The target is a DUF2262 domain-containing protein from Pirellulaceae.

Target sequence: MAVDYRNLSKHDFGDDEHSYLGPTATVDIDGRVVALTFEEDLVSDETVDLFRRLAQGWLDNMPAICAATQRHLQVLGPDHEVEAGELELYDITLGFEEGTEAPSGVFFNYQLEDELDSDLCLEFPIEQFQVDWTKPIIVEDDFD

Starting minibinder sequence: MRSKIFRAANKFFREFSQGMTEEQREEFKKDVKELLKEYQALADSADKEEVPELIEELKEKIEEKAEEVKQ

Computed backbone of the complex, before any changes:
Amino acid sequence: MAVDYRNLSKHDFGDDEHSYLGPTATVDIDGRVVALTFEEDLVSDETVDLFRRLAQGWLDNMPAICAATQRHLQVLGPDHEVEAGELELYDITLGFEEGTEAPSGVFFNYQLEDELDSDLCLEFPIEQFQVDWTKPIIVEDDFD
Amino acid sequence: MRSKIFRAANKFFREFSQGMTEEQREEFKKDVKELLKEYQALADSADKEEVPELIEELKEKIEEKAEEVKQ
Repeated sequence: MAVDYRNLSKHDFGDDEHSYLGPTATVDIDGRVVALTFEEDLVSDETVDLFRRLAQGWLDNMPAICAATQRHLQVLGPDHEVEAGELELYDITLGFEEGTEAPSGVFFNYQLEDELDSDLCLEFPIEQFQVDWTKPIIVEDDFD
Repeated sequence: MRSKIFRAANKFFREFSQGMTEEQREEFKKDVKELLKEYQALADSADKEEVPELIEELKEKIEEKAEEVKQ
């Protein structure tokens, strides 16, 4: 069962059947089951506290996230107004600066409702465990 | 570059694990984690221009592991 993100602890991170390639916890965020994934083995009270803030930040910054998503989709052509309820978050991945143990950015992986056939990723930078919510970046990695 | 390799491996893991049983998926995950460590080490000493080739090689290796596990 998914733990409420507000009750997340370092003991919720492990290698269960739903985990991805790094330490992973499965949480409930506003009724959605979301994976929280570390790119490095750096689970600690401080990084877990950061994950709690990232989960809350997704909810608190939804208008900016929707606006960034809508701007991206308008470049692709659809004249569709993006609403909060259309965003299906499924993973939050925490990245770290190479050669250090400092968080450097967060990746929110989500999709628009199943009918839109989308797989979207927004990156926000992190400095000194503080997220700059004013700098969303659509990640357009092409791994084909 | 470590982050990009991780994200690529994660995407390939999700893609190629479709249709696996839970036992197959767990075996596959162990194999992919080993490949991830190997390719992150290669990326640590690679030039930026080499990373796409590393990712393509990684994809091929992960796909091979998936085929082995599904048999």

Every structure and binding outcome here comes from a prediction model, and none has been measured.

## Variant 1: positions 7 and 13

With p.Arg7Val and p.Phe13Tyr in the binder's first helix, predicted binding is stronger than for the starting design. Valine gives up the arginine's salt bridge to target Asp141 and its contact with Phe143, keeping Phe107 and adding Thr93. Tyr13 retains target Leu21 and also reaches Tyr20. The pose shifts: binder Ala8, Lys11 and Phe12 leave target Phe143, while binder Ser3 and Lys4 meet target Phe107. Closer seating on the target's strands may be the benefit, though neither change is isolated. This variant becomes the reference.

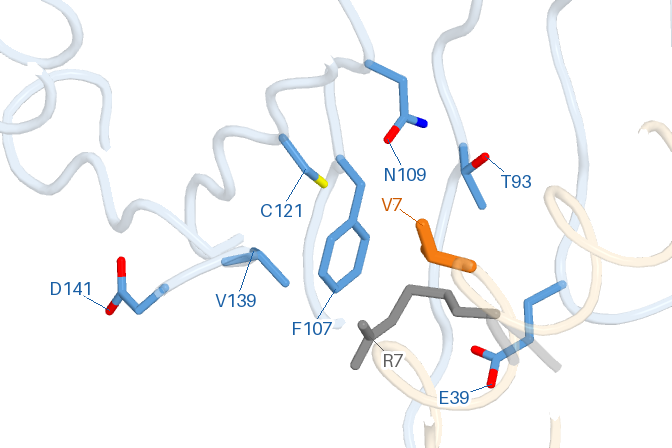
The p.Arg7Val site, with the old side chain gray, the new one orange, and target residues including Thr93, Phe107 and Asp141 blue. In every panel, a dashed line is a polar contact in that particular model; the text follows the consensus of the predictions, so the two can differ.

## Variant 2: positions 9 and 22

Combining p.Ala9Glu and p.Glu22Pro makes predicted binding much weaker, and the model cannot place the binder reliably. In the reference, binder Ala9 grazes target Leu21, and binder Glu22, in the second helix, has no consistent partner. A carboxylate beside the leucine could be costly, or proline could disturb the helix; this pair cannot tell us which.

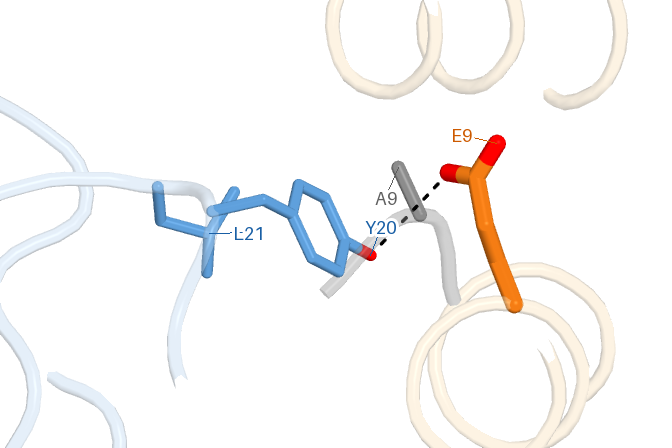
The p.Ala9Glu site beside target Tyr20 and Leu21.

## Variant 3: positions 14 and 44

Predicted binding is much weaker with p.Arg14Glu and p.Asp44Asn. Binder Arg14 lies against target Tyr20 and hydrogen-bonds to it, whereas glutamate touches only Ser19, in a shifted pose. Binder Asn44 replaces a like-charge approach to target Glu98 with a hydrogen bond, which looks helpful. The likelier cost is therefore at position 14, which loses the tyrosine and brings negative charge toward an acidic loop.

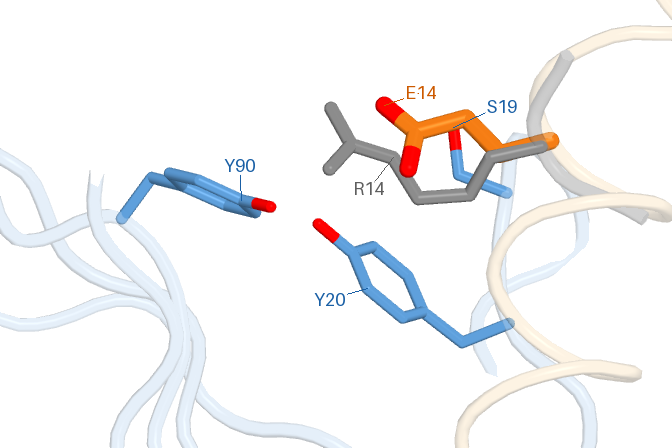
The p.Arg14Glu site with target Ser19, Tyr20 and Tyr90.

## Variant 4: positions 7 and 29

The changes p.Val7Tyr and p.Lys29Tyr give weaker predicted binding. Binder Tyr7 trades target Thr93 and Phe107 for Asn109 and a hydrogen bond to Tyr90. On the second helix, Tyr29 rests against target His18 and Leu21 but loses the lysine's hydrogen bond to the Tyr20 backbone. Binder Phe6 also loses target Phe38. The new rings find partners, but apparently not enough to repay what they displace.

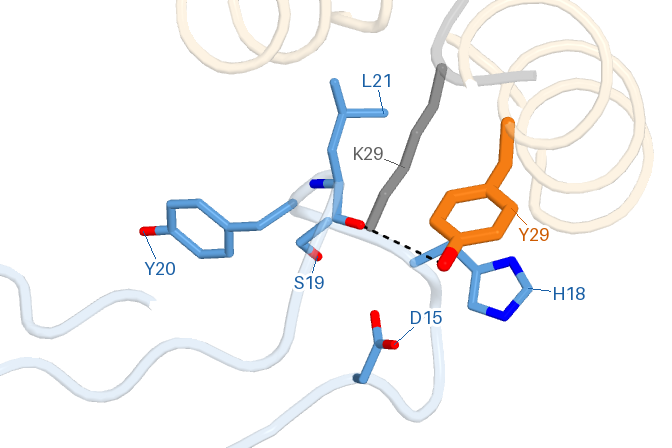
The p.Lys29Tyr site with target His18, Tyr20 and Leu21.

## Variant 5: position 36

On its own, p.Leu36Arg leaves predicted binding much weaker, with no dependable placement. Binder Leu36 only skims target Leu21, so lost contact hardly explains the effect. A long, charged side chain may fit poorly beside that leucine, or may upset the packing of the binder's own helices.

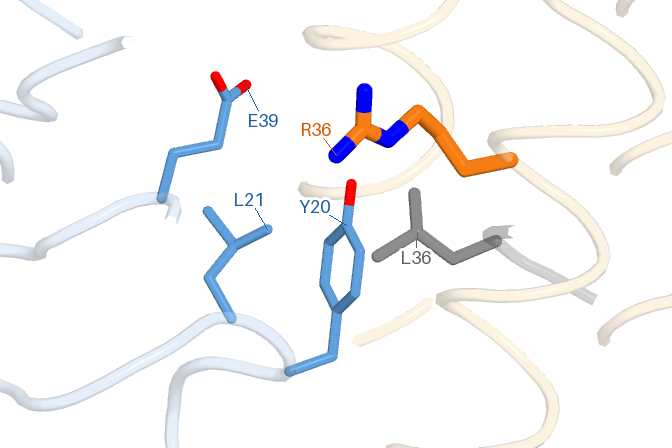
The p.Leu36Arg site near target Tyr20, Leu21 and Glu39.

## Variant 6: positions 6 and 33

For p.Phe6Leu with p.Lys33Asp, predicted binding is much weaker and the pose is uncertain. The ring of binder Phe6 bridges target loop residue Leu21 and the surface formed by Thr37, Phe38, Glu39 and Thr93, a span that leucine may not fill. Binder Lys33 has just a glancing contact with target Leu21, but aspartate reverses its charge near the acidic loop. Either change could be responsible.

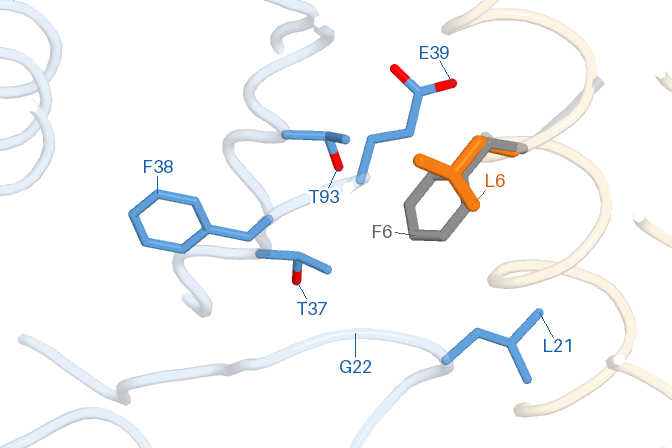
The p.Phe6Leu site, with the variant laid onto the reference pose, among target Leu21, Thr37, Phe38, Glu39 and Thr93.

## Variant 7: positions 11 and 29

Introducing p.Lys11Glu and p.Lys29Met greatly weakens predicted binding, and no convincing complex emerges. In the reference, binder Lys11 hydrogen-bonds to target Asn109 and forms a salt bridge with Asp119, which glutamate would be expected to repel. Methionine at binder position 29 might still touch target Leu21, but lacks the amino group that bonds to the Tyr20 backbone. Both losses are plausible contributors.

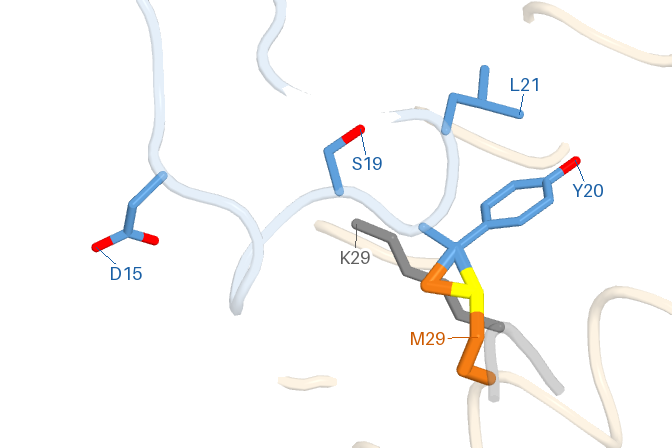
The p.Lys29Met site with target Asp15, Ser19, Tyr20 and Leu21.

## Variant 8: position 25

With p.Arg25Asp, predicted binding is essentially unchanged. Binder Arg25 only brushes target His18, and aspartate finds no lasting partner. In this reference the position seems peripheral enough to tolerate a charge reversal. The change is not carried forward.

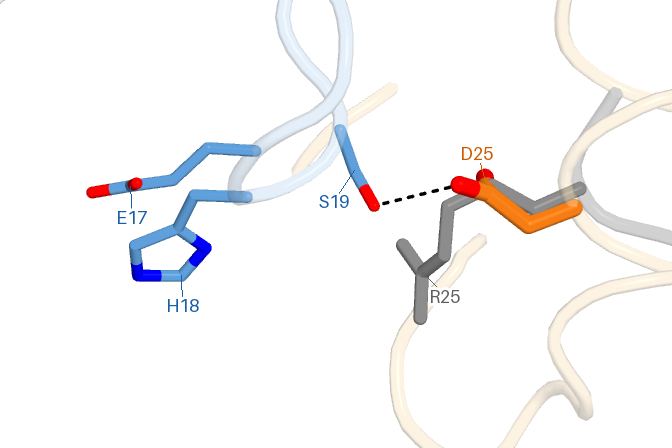
The p.Arg25Asp site near target Glu17, His18 and Ser19.

## Variant 9: positions 3, 6 and 25

Together, p.Ser3Glu, p.Phe6Leu and p.Arg25Gly yield much weaker predicted binding and no trustworthy pose. Binder Ser3 hydrogen-bonds to target Glu39 and touches Phe107, so glutamate here would set acid against acid. The binder again loses its Phe6 ring, and glycine may loosen the second helix. The tolerance just seen at position 25 points more toward the other two changes.

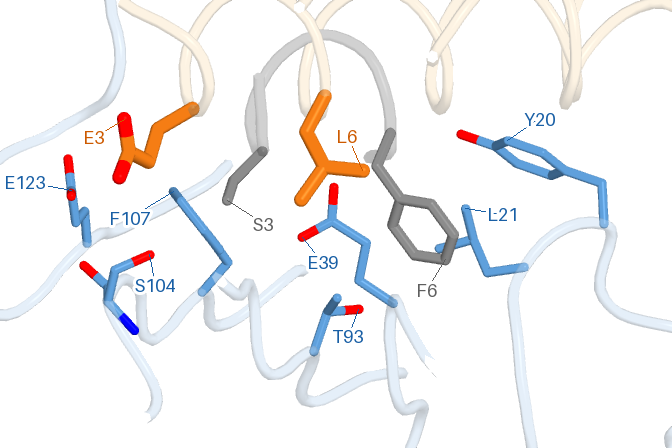
The p.Phe6Leu and p.Ser3Glu sites with target Leu21, Glu39, Thr93 and Phe107.

## Variant 10: position 6

Predicted binding becomes much weaker with p.Phe6Val alone, and the binder has no well-defined position. Valine is hydrophobic, but probably too short to reach from target Leu21 across to Thr37 and Thr93, and its branching suits a helix less well. This isolates binder Phe6 as important, in keeping with both leucine variants.

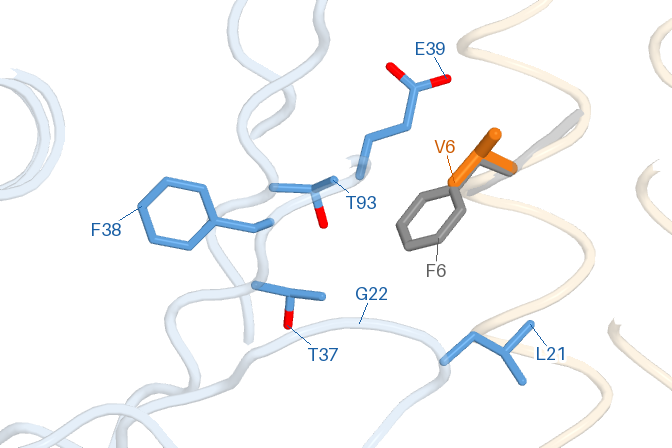
The p.Phe6Val site, with the variant laid onto the reference pose, among target Leu21, Thr37, Phe38, Glu39 and Thr93.

## Variant 11: positions 2 and 7

The pair p.Arg2Val and p.Val7Ser produces much weaker predicted binding. Binder Arg2 lies against target Glu98, whereas Val2, in a shifted pose, settles along Thr93 to Gly95 and Gly105 to Phe107. Binder Ser7 keeps target Phe107 but loses Thr93. The valine's broader contact is no sign of improvement, and may simply reflect a helix that slips once its arginine is gone from the acidic patch.

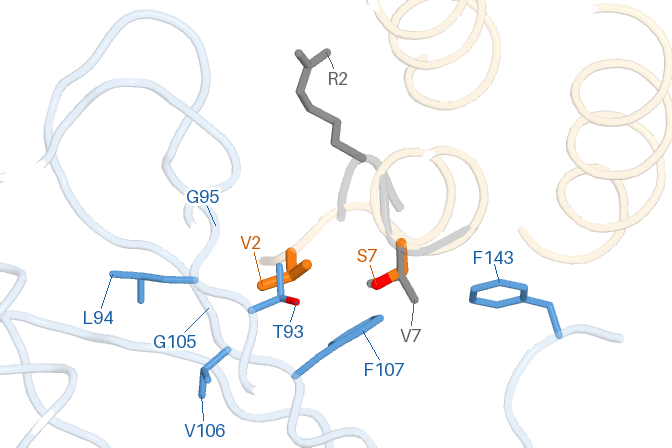
The p.Arg2Val and p.Val7Ser sites, with the old binder laid onto the new pose, near target Thr93, Gly95 and Phe107.

## Variant 12: positions 2 and 29

When p.Arg2Trp accompanies p.Lys29Pro, predicted binding is much weaker and the model settles on no clear arrangement. Tryptophan removes the binder's positive charge near target Glu39, Glu40 and Glu98. Proline cannot make the lysine's hydrogen bond to the target Tyr20 backbone, and may kink the second helix. Their shares of the loss cannot be separated.

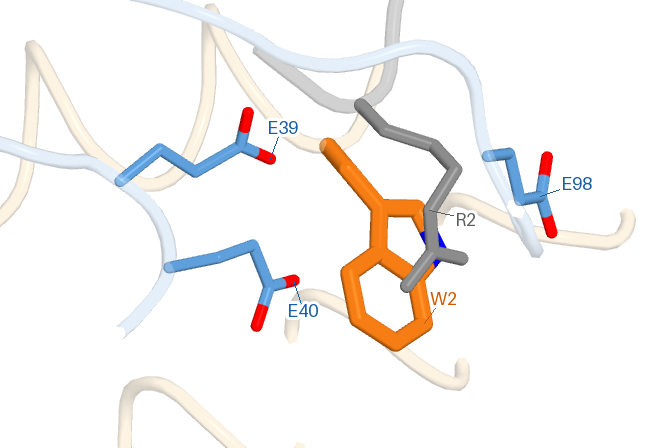
The p.Arg2Trp site with target Glu39, Glu40 and Glu98.

## Variant 13: position 17

The single change p.Ser17Arg makes predicted binding much stronger. Binder Ser17 has no regular contact, but arginine reaches from the first helix to lie against target Tyr20 and hydrogen-bond to the Ser19 backbone. Binder Lys29 meanwhile leaves target Leu21 and gains hydrogen bonds to the Asp16 and Ser19 backbone. Long, positive donors appear well suited to holding this acidic loop by its carbonyls. This variant is the new reference.

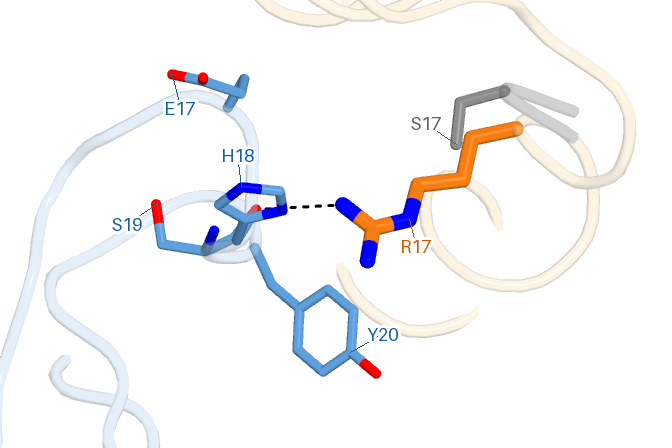
The p.Ser17Arg site with target Glu17, His18, Ser19 and Tyr20.

## Variant 14: positions 6 and 10

With p.Phe6Leu and p.Asn10Phe, predicted binding is much weaker, and the placement is unreliable. Binder Asn10 touches target Leu21 and hydrogen-bonds to its backbone, a bond that a phenyl ring cannot make. An aromatic residue one turn along does not make up for losing binder Phe6, although its own effect remains unknown.

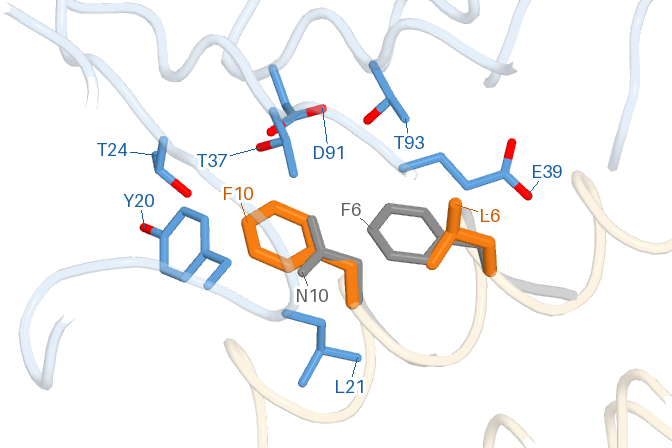
The p.Phe6Leu and p.Asn10Phe sites, with the variant laid onto the reference pose, near target Tyr20, Leu21, Thr37 and Thr93.

## Variant 15: positions 7, 26 and 44

Combining p.Val7Asn, p.Glu26Leu and p.Asp44Lys gives stronger predicted binding. Binder Asn7 loses target Thr93 but keeps Phe107 and hydrogen-bonds to Asn109. Binder Leu26 rests against target Glu17, where the glutamate had no stable contact. Binder Lys44 turns a like-charge approach to target Glu98 into a salt bridge, and binder Lys29 gains one with target Asp15. Better charge matching is a reasonable explanation, though no change can take sole credit. All three pass into the new reference.

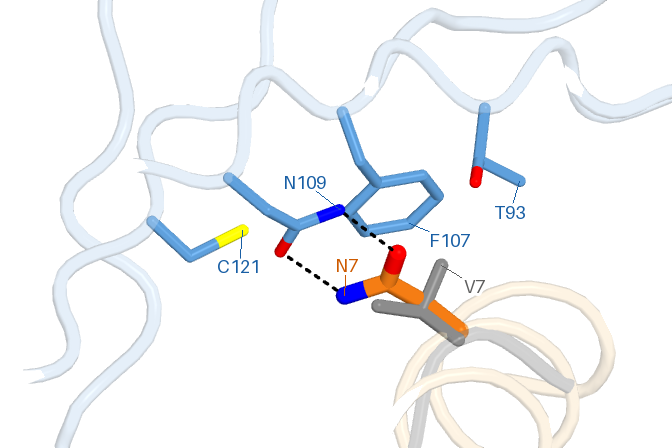
The p.Val7Asn site with target Thr93, Phe107 and Asn109.

## Variant 16: positions 3, 15 and 34

Predicted binding stays about level with p.Ser3Arg, p.Glu15His and p.Glu34Lys. Binder Arg3 exchanges serine's hydrogen bond to target Glu39 for one to Ser104 and a salt bridge to Glu123. Binder His15 newly touches target Phe143, while position 34 has no settled contact with either residue. The added contacts bring no evident gain, and the reference stands.

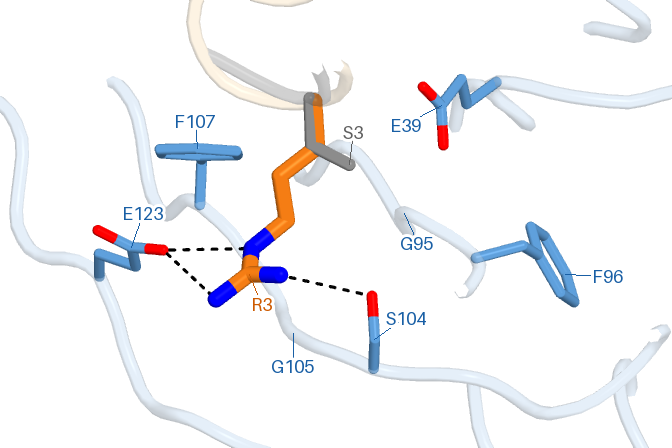
The p.Ser3Arg site with target Glu39, Ser104, Phe107 and Glu123.

## Variant 17: position 15

Taken alone, p.Glu15His makes no appreciable difference to predicted binding. Binder His15 again meets target Phe143, where glutamate had no firm partner. That phenylalanine lies at the target's chain end, which may be too mobile for the contact to count. The change is not kept.

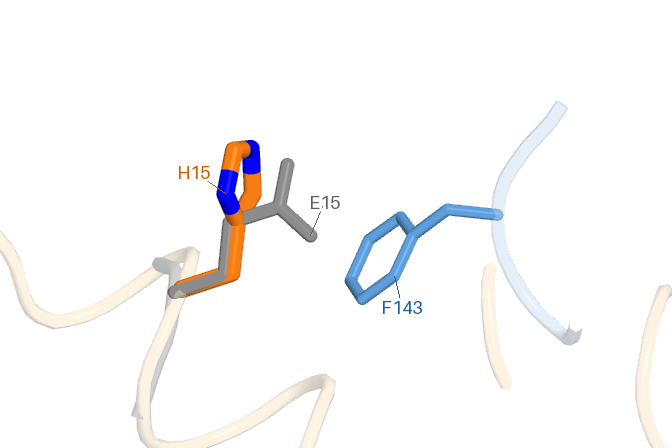
The p.Glu15His site beside target Phe143.

## Variant 18: positions 3 and 25

Pairing p.Ser3Arg with p.Arg25Leu leaves predicted binding much weaker. Binder Arg3 now forms a salt bridge with target Glu39 and touches Phe107 and Cys121. In this reference, binder Arg25 hydrogen-bonds to the target Glu17 backbone, whereas leucine merely grazes that residue. Arg25 lacked this bond in variant 8, so it may have become important since, although the different placement of Arg3 could also contribute.

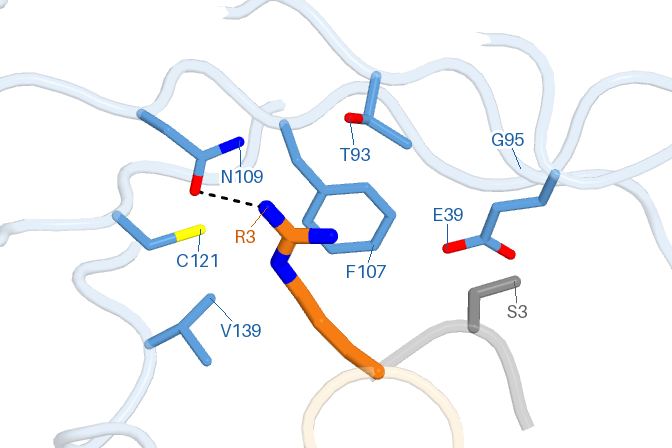
The p.Ser3Arg site with target Glu39, Phe107 and Cys121.

## Variant 19: positions 3 and 22

With p.Ser3Arg and p.Glu22Pro, predicted binding is about the same, and the reference is retained. Binder Arg3 again trades target Glu39 for Ser104 and Glu123. Binder Pro22 keeps the contact with target Glu17 without the like charge. Both are tolerated here, which casts suspicion on p.Ala9Glu in variant 2 and p.Arg25Leu in variant 18, though neither is tested alone.

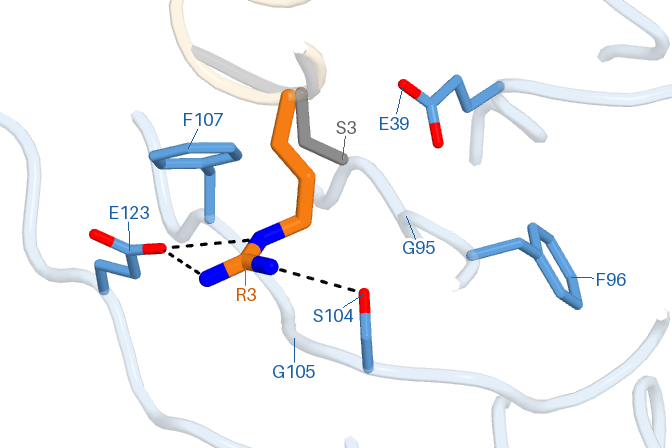
The p.Ser3Arg site with target Gly95, Ser104, Phe107 and Glu123.

## What the target favors

The best design is variant 15, which differs from the start by p.Arg7Asn, p.Phe13Tyr, p.Ser17Arg, p.Glu26Leu and p.Asp44Lys. Its predicted binding is much stronger than the starting design's, and its interface is modelled with confidence.

Final sequence: MRSKIFNAANKFYREFRQGMTEEQRLEFKKDVKELLKEYQALAKSADKEEVPELIEELKEKIEEKAEEVKQ

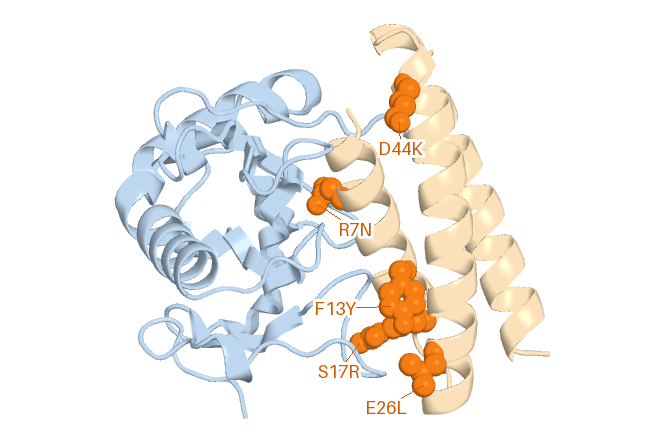
The final complex, with the target pale blue, the binder pale orange and side chains that differ from the start as orange spheres.

The predictions favor a binder that lays its first helix along the target's strands and holds the loop from Asp15 to Leu21 with its first two helices. Binder position 6 calls for phenylalanine, spanning loop and strands. Binder Asn10 and Tyr13 sit against target Leu21, while a modest side chain at position 7, valine or asparagine, accompanies gains beside target Phe107.

Around this center, the predictions favor long, basic side chains. Binder Arg17 has the clearest support, and with Arg25 and Lys29 it bonds to the loop backbone while Arg14 covers target Tyr20. Binder Arg2, Lys11 and Lys44 meet the target's carboxylates, although their evidence comes from combined changes.

The predictions argue against shrinking binder Phe6 or putting arginine at position 36 and, less directly, against acids at positions 3, 9, 11, 14 and 33 or replacing the loop's hydrogen-bond donors. Extra contact with target Phe143 or Glu123 brings no clear predicted gain.